# Side-chain edits in a nanobody directed at the chaperone NapD

The site on the betaproteobacterial chaperone NapD considered here posed a problem of mixed chemistry. It consisted mostly of β-strands, with aliphatic and aromatic side chains lying beside polar and charged ones. A binder had to cover the nonpolar surface without leaving the neighbouring polar groups deprived of both water and a partner.

Target sequence: MKIVSLVLKYLPEHTRDVQLGVEAVPGASVAHDQGDGRMLVLIEDGEGYAVSDSIIQVHHVPHVMSVTLAYEYCDDALEPEEA

Starting nanobody: EVQLVESGGGLVQPGGSLRLSCAASGRTISTFAMAWYRQAPGKGRELVAGISTSGSTIYADSVKGRFTISRDNAKNTLYLQMNSLRPEDTAVYYCAATDWNLDPKYLAMPGIFDYWGQGTLVTVSS

Co-folded model of the target and the binder:
């Protein structure tokens, strides 16, 4: 299971276009945007796509100026919980 | 522009209490979401407690009922009251802030914070 959070920067005049572009990316959703040129995007594991491919697609959303990793959770290893 | 300085760390016996302070300068904290993070040796930083811009709080399960986050806007200071301390609470504690108006659940994402303190060491040992 993998969850990635990204901070996107963009010019505020493009807020709606960026939101629409993000929502078209598989597994991606807009978690928060207050219209000031910053957007928090979540990408979650799912069927039919790779999270790594979706991260690349977010970089290509029109009008996105930068993409920075905010948080990454990856539980691919089946390690026992510490007792 | 914003500086955060933690204080109040130290050596304490199990079962003891400490109160951490995070003094902010440069801007008032009334518009910030803030959090305490900690980092134990060999581990990554983890959320301890957070407080949103509206005053809603979130706590790590491991500290619920023992720790209380609060802030005093007049003193521009964030606090963490730590009671019933355990050896596993030993860590460097960091103060963090952002001016994003986020749901408290997102305060567990360290990359949303623009400002970080230098940390204060808490050691819980008999």
């Amino acid at each position: 299971m993998k969850i990635v959070s990204l901070v996107l920067k963009y010019l505020p005049e493009h807020t709606r276009d960026v939101q629409l572009g993000v929502e078209a990316v598989p597994g991606a959703s807009v978690a928060h945007d207050q219209g000031d040129g910053r957007m928090l995007v979540l990408i979650e594991d799912g069927e039919g796509y790779a999270v790594s491919d979706s991260i690349i697609q977010v970089h290509h959303v029109p009008h996105v100026m930068s993409v920075t990793l905010a948080y990454e959770y990856c539980d691919d290893a089946l390690e026992p919980e510490e007792a | 522009e914003v500086q955060l300085v933690e204080s109040g760390g130290g050596l304490v016996q199990p079962g003891g209490s400490l109160r951490l302070s995070c003094a902010a300068s440069g801007r008032t904290i009334s518009t910030f979401a803030m959090a305490w993070y900690r980092q134990a040796p060999g581990k990554g930083r983890e959320l301890v407690a957070g407080i949103s811009t509206s005053g809603s709080t979130i706590y790590a399960d491991s500290v619920k009922g023992r720790f209380t986050i609060s802030r005093d806007n007049a003193k521009n200071t964030l606090y963490l009251q730590m009671n019933s301390l355990r050896p596993e609470d030993t860590a460097v504690y960091y103060c963090a802030a952002t001016d994003w108006n986020l749901d408290p659940k997102y305060l567990a994402m360290p990359g949303i914070f623009d400002y970080w303190g230098q940390g204060t060491l808490v050691t819980v040992s008999s």

All structures and binding outcomes were computational estimates, and none was measured. Numbering is sequential along each chain and follows no antibody scheme. Target residues are marked as such, and all others are the nanobody's. Each variant was made from, and compared with, the parent, meaning the best design up to that point.

## Y106M and G111W

With Y106M and G111W, both in the CDR3 loop, the nanobody was predicted to bind worse than the starting design, which remained the parent. Y106 had rested against target L40, and G111 had formed a main-chain hydrogen bond with target A70. The variant could not be placed reliably. Tryptophan may have crowded the paired backbones, but loss of the tyrosine ring could also have mattered.

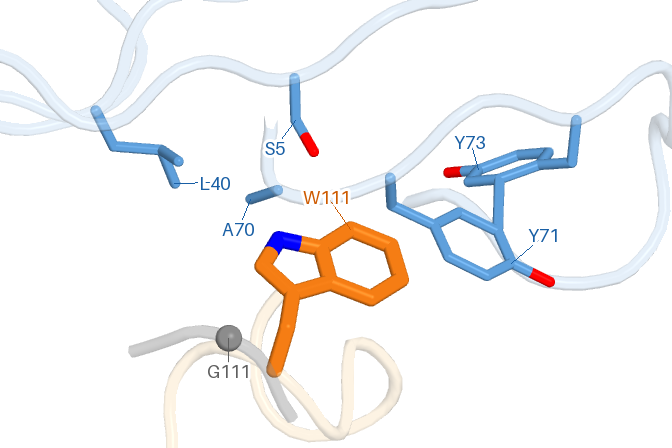
G111W, with the old residue in gray, the new side chain in orange and target S5, L40, A70, Y71 and Y73 in blue. Only one of the repeated predictions is pictured each time, with dashes for its possible hydrogen bonds; a bond that most other predictions lack is treated as absent in the text.

## N101G and P110W

N101G and P110W together raised predicted affinity, and this variant became the parent. G101 kept the backbone hydrogen bond to target Q34 but lost the one to target H32. Whereas P110 had leaned on target Y71, W110 formed a main-chain hydrogen bond with target A70. Replacing proline frees a backbone NH and relaxes the chain, which might have helped, although neither edit was tested alone.

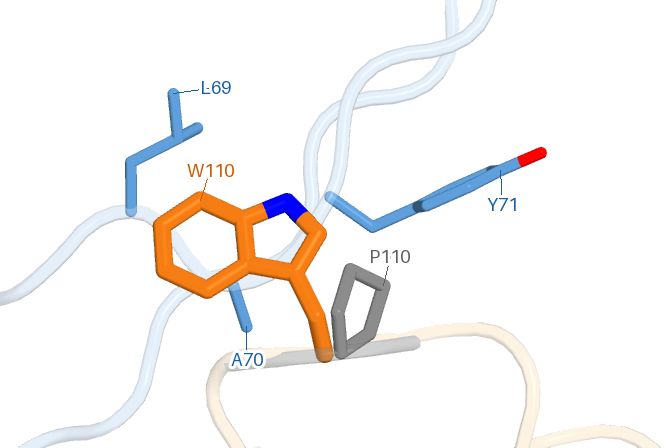
P110W beside target L69, A70 and Y71.

## G101N and M109F

The variant carrying G101N and M109F was predicted to bind better, and both edits were carried forward. N101 regained the backbone hydrogen bond to target H32. F109 kept the methionine's contacts with target S5, L40, A70 and Y71 and also reached target L42. A broad, rigid ring plausibly covered this largely nonpolar patch better than a flexible chain, though the restored hydrogen bond may have contributed.

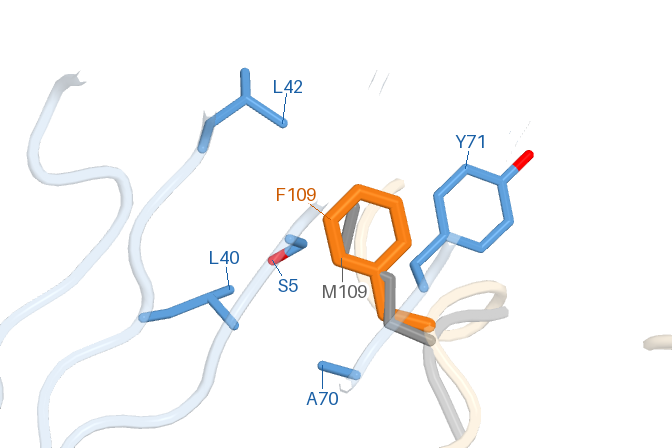
M109F among target S5, L40, L42, A70 and Y71.

## S54G and I112V

S54G and I112V were predicted to be harmless but brought no clear gain, so the parent was retained. Position 54, in CDR2, had no persistent contact as either residue. I112 had lain against target L40, while the shorter valine only grazed target V7, L40 and A70, and F109 lost touch with target L42. These small losses of packing appeared tolerable.

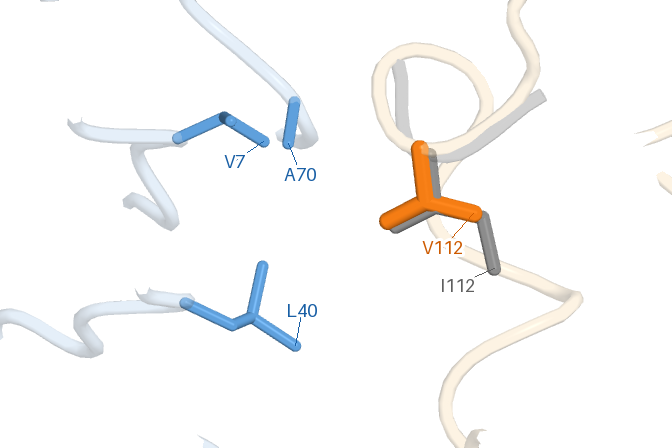
I112V near target V7, L40 and A70.

## W100Y and F109R

Predicted affinity fell sharply with W100Y and F109R, and neither was kept. In the parent, W100 had spread across target V7, R38, M39 and L40, and F109 had covered the patch around target L40 and Y71. No dependable binding geometry emerged for the variant. Tyrosine offers less surface than tryptophan, and an arginine charge is costly to bury among leucines, so either edit could have been responsible.

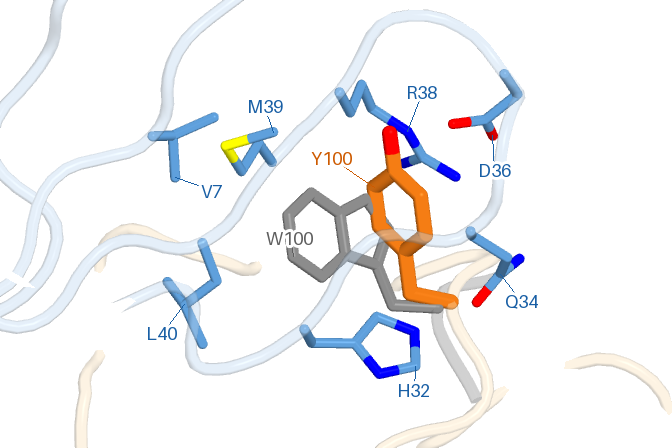
W100Y, laid onto the parent's pose, with target V7, H32, Q34, R38, M39 and L40.

## W100M and F109M

Combining W100M with F109M made binding far less likely, by the model, and the parent stood. M100 touched target H32 and R38 but gave up the tryptophan's contacts with target V7, M39 and L40. M109 kept most of the phenylalanine's partners, though both it and W110 ceased to pack against target A70. Exchanging rings for narrow chains probably left too much nonpolar surface uncovered.

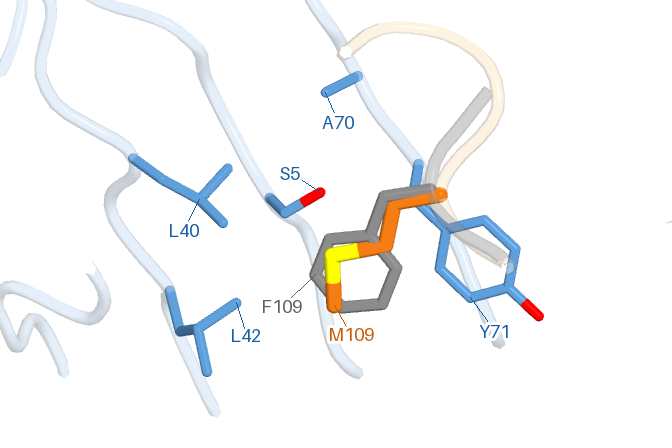
F109M with target S5, L40, L42, A70 and Y71.

## N101K and F109M

N101K paired with F109M was predicted to be very harmful and was discarded. K101 held the backbone hydrogen bond to target H32 but not that to target Q34, which W100 now touched. M109 fell short of target L42. Weaker anchoring at both positions could have contributed, although the contact changes were modest for so large a decline.

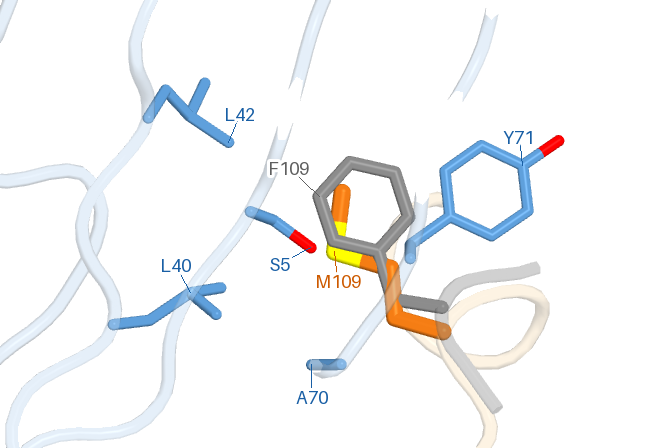
F109M facing target S5, L40, L42, A70 and Y71.

## W100Y and Y106L

The W100Y and Y106L variant was predicted to bind far worse and was set aside. Y106 had contacted target A31 and L40, the latter also a partner of W100. The new complex was too uncertain for its contacts to be read. Shrinking both aromatic side chains may have opened up the cluster around target L40, even though the replacements still offered nonpolar surface.

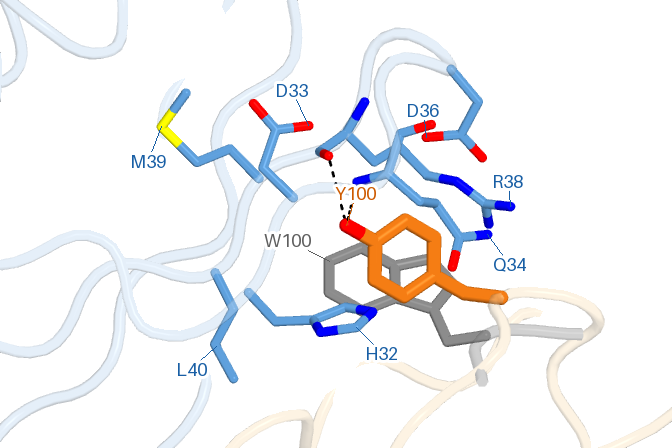
W100Y near target H32, Q34, R38, M39 and L40.

## F32L and W110P

With F32L and W110P, the nanobody was more likely to bind, by the model, and this variant became the parent. Nanobody position 32, in CDR1, made no lasting contact before or after. W110 had packed against target L69 and A70 and hydrogen-bonded to the latter's backbone, whereas the restored proline only brushed target A70 and Y71. The contacts therefore did not explain the gain. Proline may have stiffened the loop, or L32 may have acted indirectly.

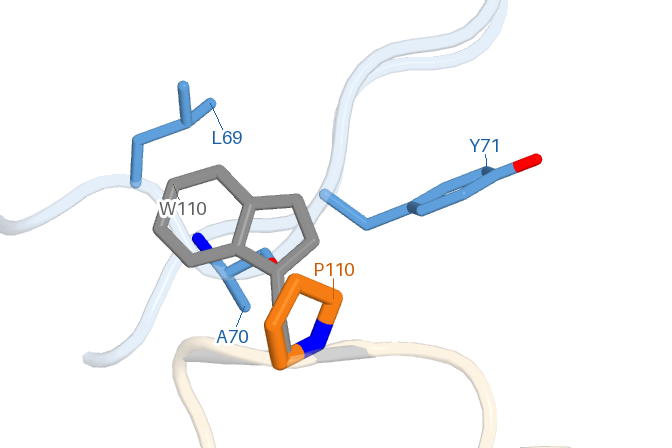
W110P beside target L69, A70 and Y71.

## W100M and N101P

W100M and N101P lowered predicted affinity steeply, leaving the parent unchanged. W100 had lain across target V7, H32, R38, M39 and L40, and N101 had made a backbone hydrogen bond to target Q34. The variant found no convincing position on the target. Methionine lacks the broad face of the indole, and proline may have distorted the adjoining backbone.

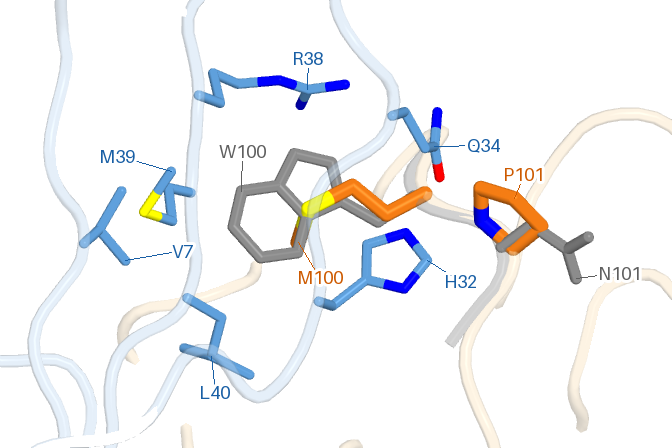
W100M and N101P, laid onto the parent's pose, with target V7, H32, Q34, R38, M39 and L40.

## D99L and Y106H

D99L together with Y106H was predicted to be strongly harmful and was not adopted. D99 had formed a salt bridge with target R38, and Y106 had covered target A31 and L40. The variant's binding mode was unresolved. Leucine cannot pair with a charge, and histidine is smaller and more polar than tyrosine, so both interactions may have suffered.

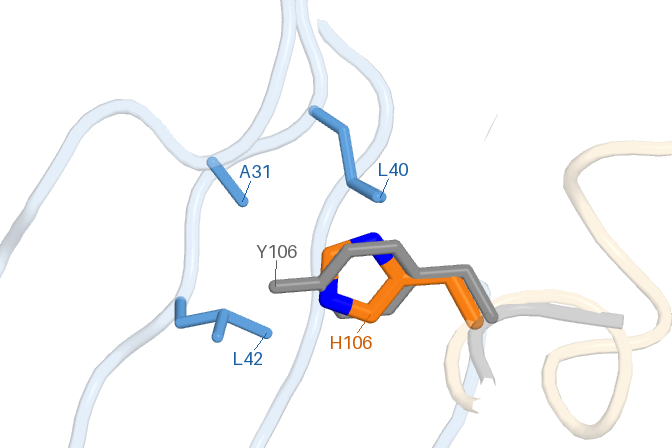
Y106H near target A31, L40 and L42.

## L102H and P110V

L102H and P110V gave a variant predicted to bind much worse, so the parent was kept. L102 had rested on target H32, while P110 had only skimmed target A70 and Y71. No trustworthy complex was obtained. A polar ring might have suited the contact with target H32 poorly, or valine might have removed a useful constraint on the loop.

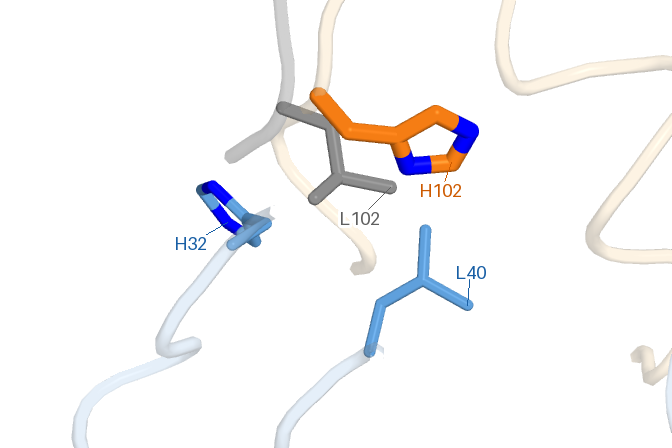
L102H with target H32 and L40.

## K105R and F109M

After K105R and F109M, predicted affinity fell greatly, and both edits were dropped. Neither lysine nor arginine at 105 engaged the target consistently. M109 retained target S5, L40 and Y71 but lost target L42 and A70, and Y106 lost target A31. Because K105R was conservative and outside the contact surface, removal of the phenyl ring seemed the likelier cause, though it was not isolated.

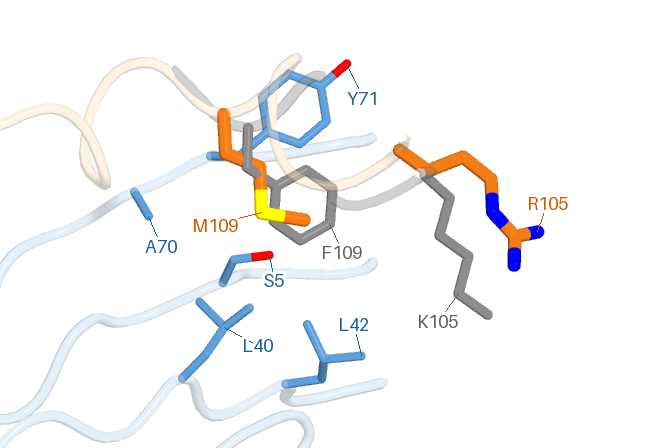
F109M and K105R with target S5, L40, L42, A70 and Y71.

## P104V and F109D

The variant with P104V and F109D was far less likely to bind, by the model, and was rejected. D109 hydrogen-bonded to target S5 and still touched target A70 and Y71, but left target L40 and L42. The nanobody shifted, bringing the previously unengaged position 104 against target E82 and I58 against target P80, while G111 lost its hydrogen bond to target A70. A carboxylate probably suited the leucine patch poorly, and the new contacts apparently did not compensate.

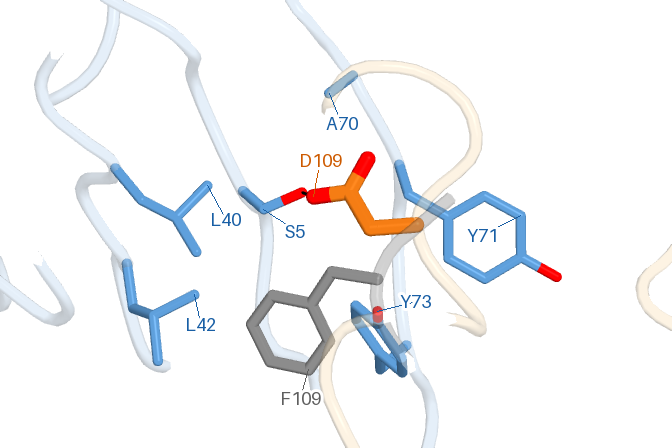
F109D among target S5, L40, L42, A70, Y71 and Y73.

## W100V and G111I

W100V and G111I were predicted to be highly harmful, and the parent stayed. The variant had no well-defined bound arrangement. Valine was probably too short to span target V7, H32, R38, M39 and L40 as W100 had, and a branched isoleucine may have obstructed the backbone pairing that G111 had made with target A70.

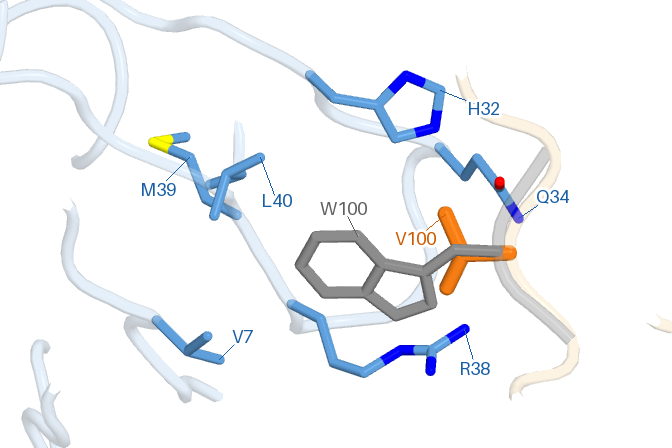
W100V, laid onto the parent's pose, with target V7, H32, Q34, R38, M39 and L40.

## D99L and F109L

With D99L and F109L, the nanobody was predicted to bind far worse, and neither edit was retained. Its placement was too doubtful to assign contacts. D99L removed a charged partner of target R38, while F109L kept a hydrophobic group but took away the flat ring that had stretched from target L42 to Y71. Their separate effects could not be distinguished.

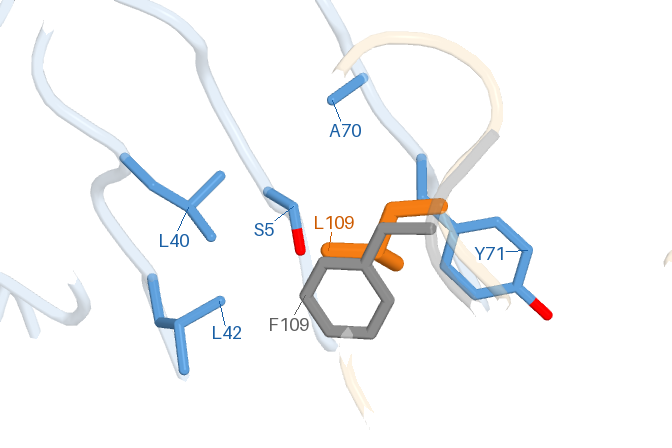
F109L with target S5, L40, L42, A70 and Y71.

## L102F and I112L

L102F and I112L caused a large fall in predicted affinity and were not carried forward. F102 contacted target H32, as the leucine had, and L112 sat more fully against target L40 and A70 than the isoleucine. W100 gained target Q34, while Y106 lost target A31. These small rearrangements did not account for the size of the fall.

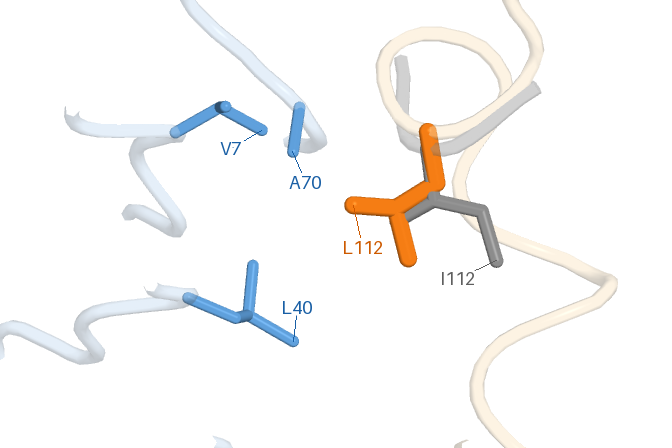
I112L near target V7, L40 and A70.

## Y106S and G111A

Y106S with G111A made binding much less likely, by the model, so the parent was unchanged. S106 no longer reached target A31 or L40, and A111 touched target S5 instead of hydrogen-bonding to target A70. The nanobody moved, with I112 settling on target L40 and F109 leaving target A70 and Y71. Even a methyl group at 111 may have disturbed the backbone pairing, although removing the tyrosine could also have driven the shift.

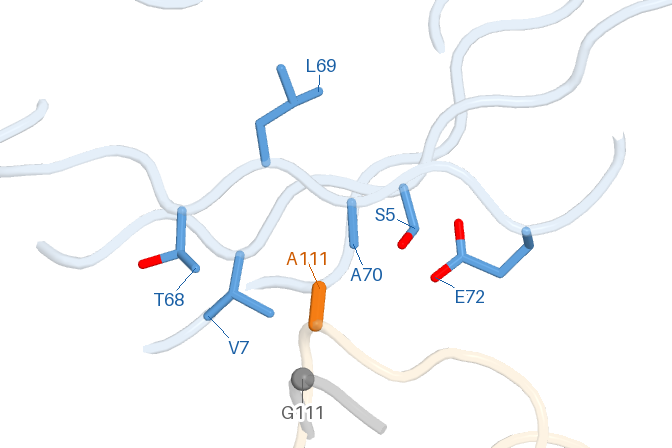
G111A with target S5, V7, T68, L69, A70 and E72.

## L102F and F109Q

The L102F and F109Q variant was predicted to bind much worse and did not replace the parent. It could not be positioned with any certainty. Glutamine placed a polar amide where F109 had met target L40 and L42, which was probably unfavorable. However, L102F, at the contact with target H32, had also accompanied an earlier large decline and may have shared responsibility.

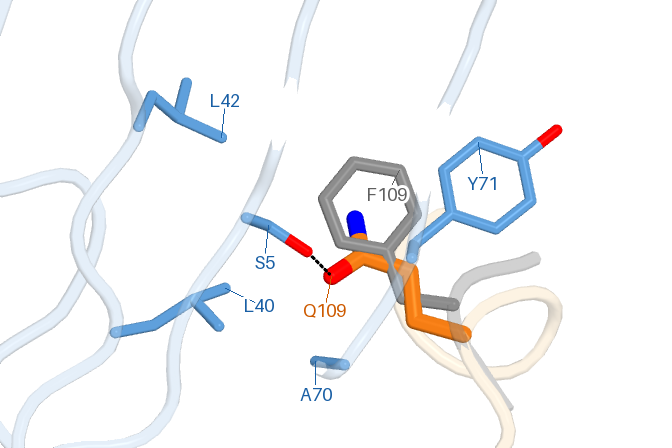
F109Q facing target S5, L40, L42, A70 and Y71.

## The design carrying F32L and M109F

The best design overall was the variant produced by F32L and W110P. Because positions 101 and 110 had reverted, it differed from the start only by F32L and M109F. It was predicted to bind far better than the starting nanobody, and its interface was modelled with moderate confidence.

Final sequence: EVQLVESGGGLVQPGGSLRLSCAASGRTISTLAMAWYRQAPGKGRELVAGISTSGSTIYADSVKGRFTISRDNAKNTLYLQMNSLRPEDTAVYYCAATDWNLDPKYLAFPGIFDYWGQGTLVTVSS

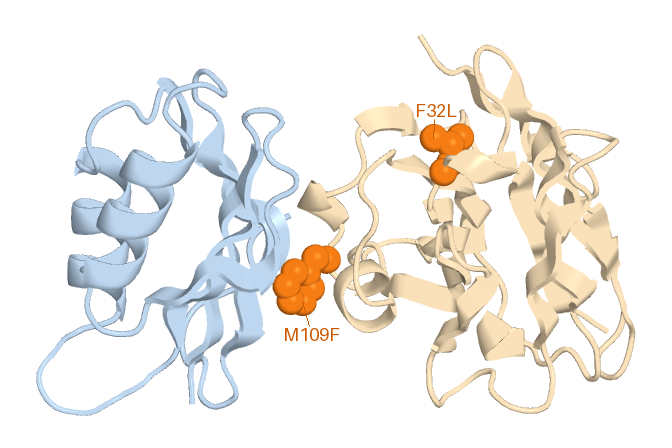
The whole final complex, with NapD in pale blue, the nanobody in pale orange and the side chains changed by F32L and M109F as orange spheres.

## What the predictions favored at this site

The predictions favored an interface carried by CDR3, with large aromatic side chains gathered around target L40. W100 covered the side toward target V7, H32, R38 and M39, Y106 reached target A31, and F109 covered target S5, L42, A70 and Y71. Polar contacts accompanied this core: D99 and D114 formed salt bridges with target R38, while N101 and G111 made backbone hydrogen bonds with target Q34 and A70, respectively. L102 supplied an aliphatic contact with target H32.

Since edits always came in pairs, preferences at single positions remained inferences. With that caution, the predictions favored tryptophan at 100, leucine at 102, tyrosine at 106, phenylalanine at 109, glycine at 111 and an acidic residue at 99. They argued against shrinking the aromatic residues, putting charged or polar groups at 109, introducing a ring at 102, removing the charge at 99 or adding a side chain at 111.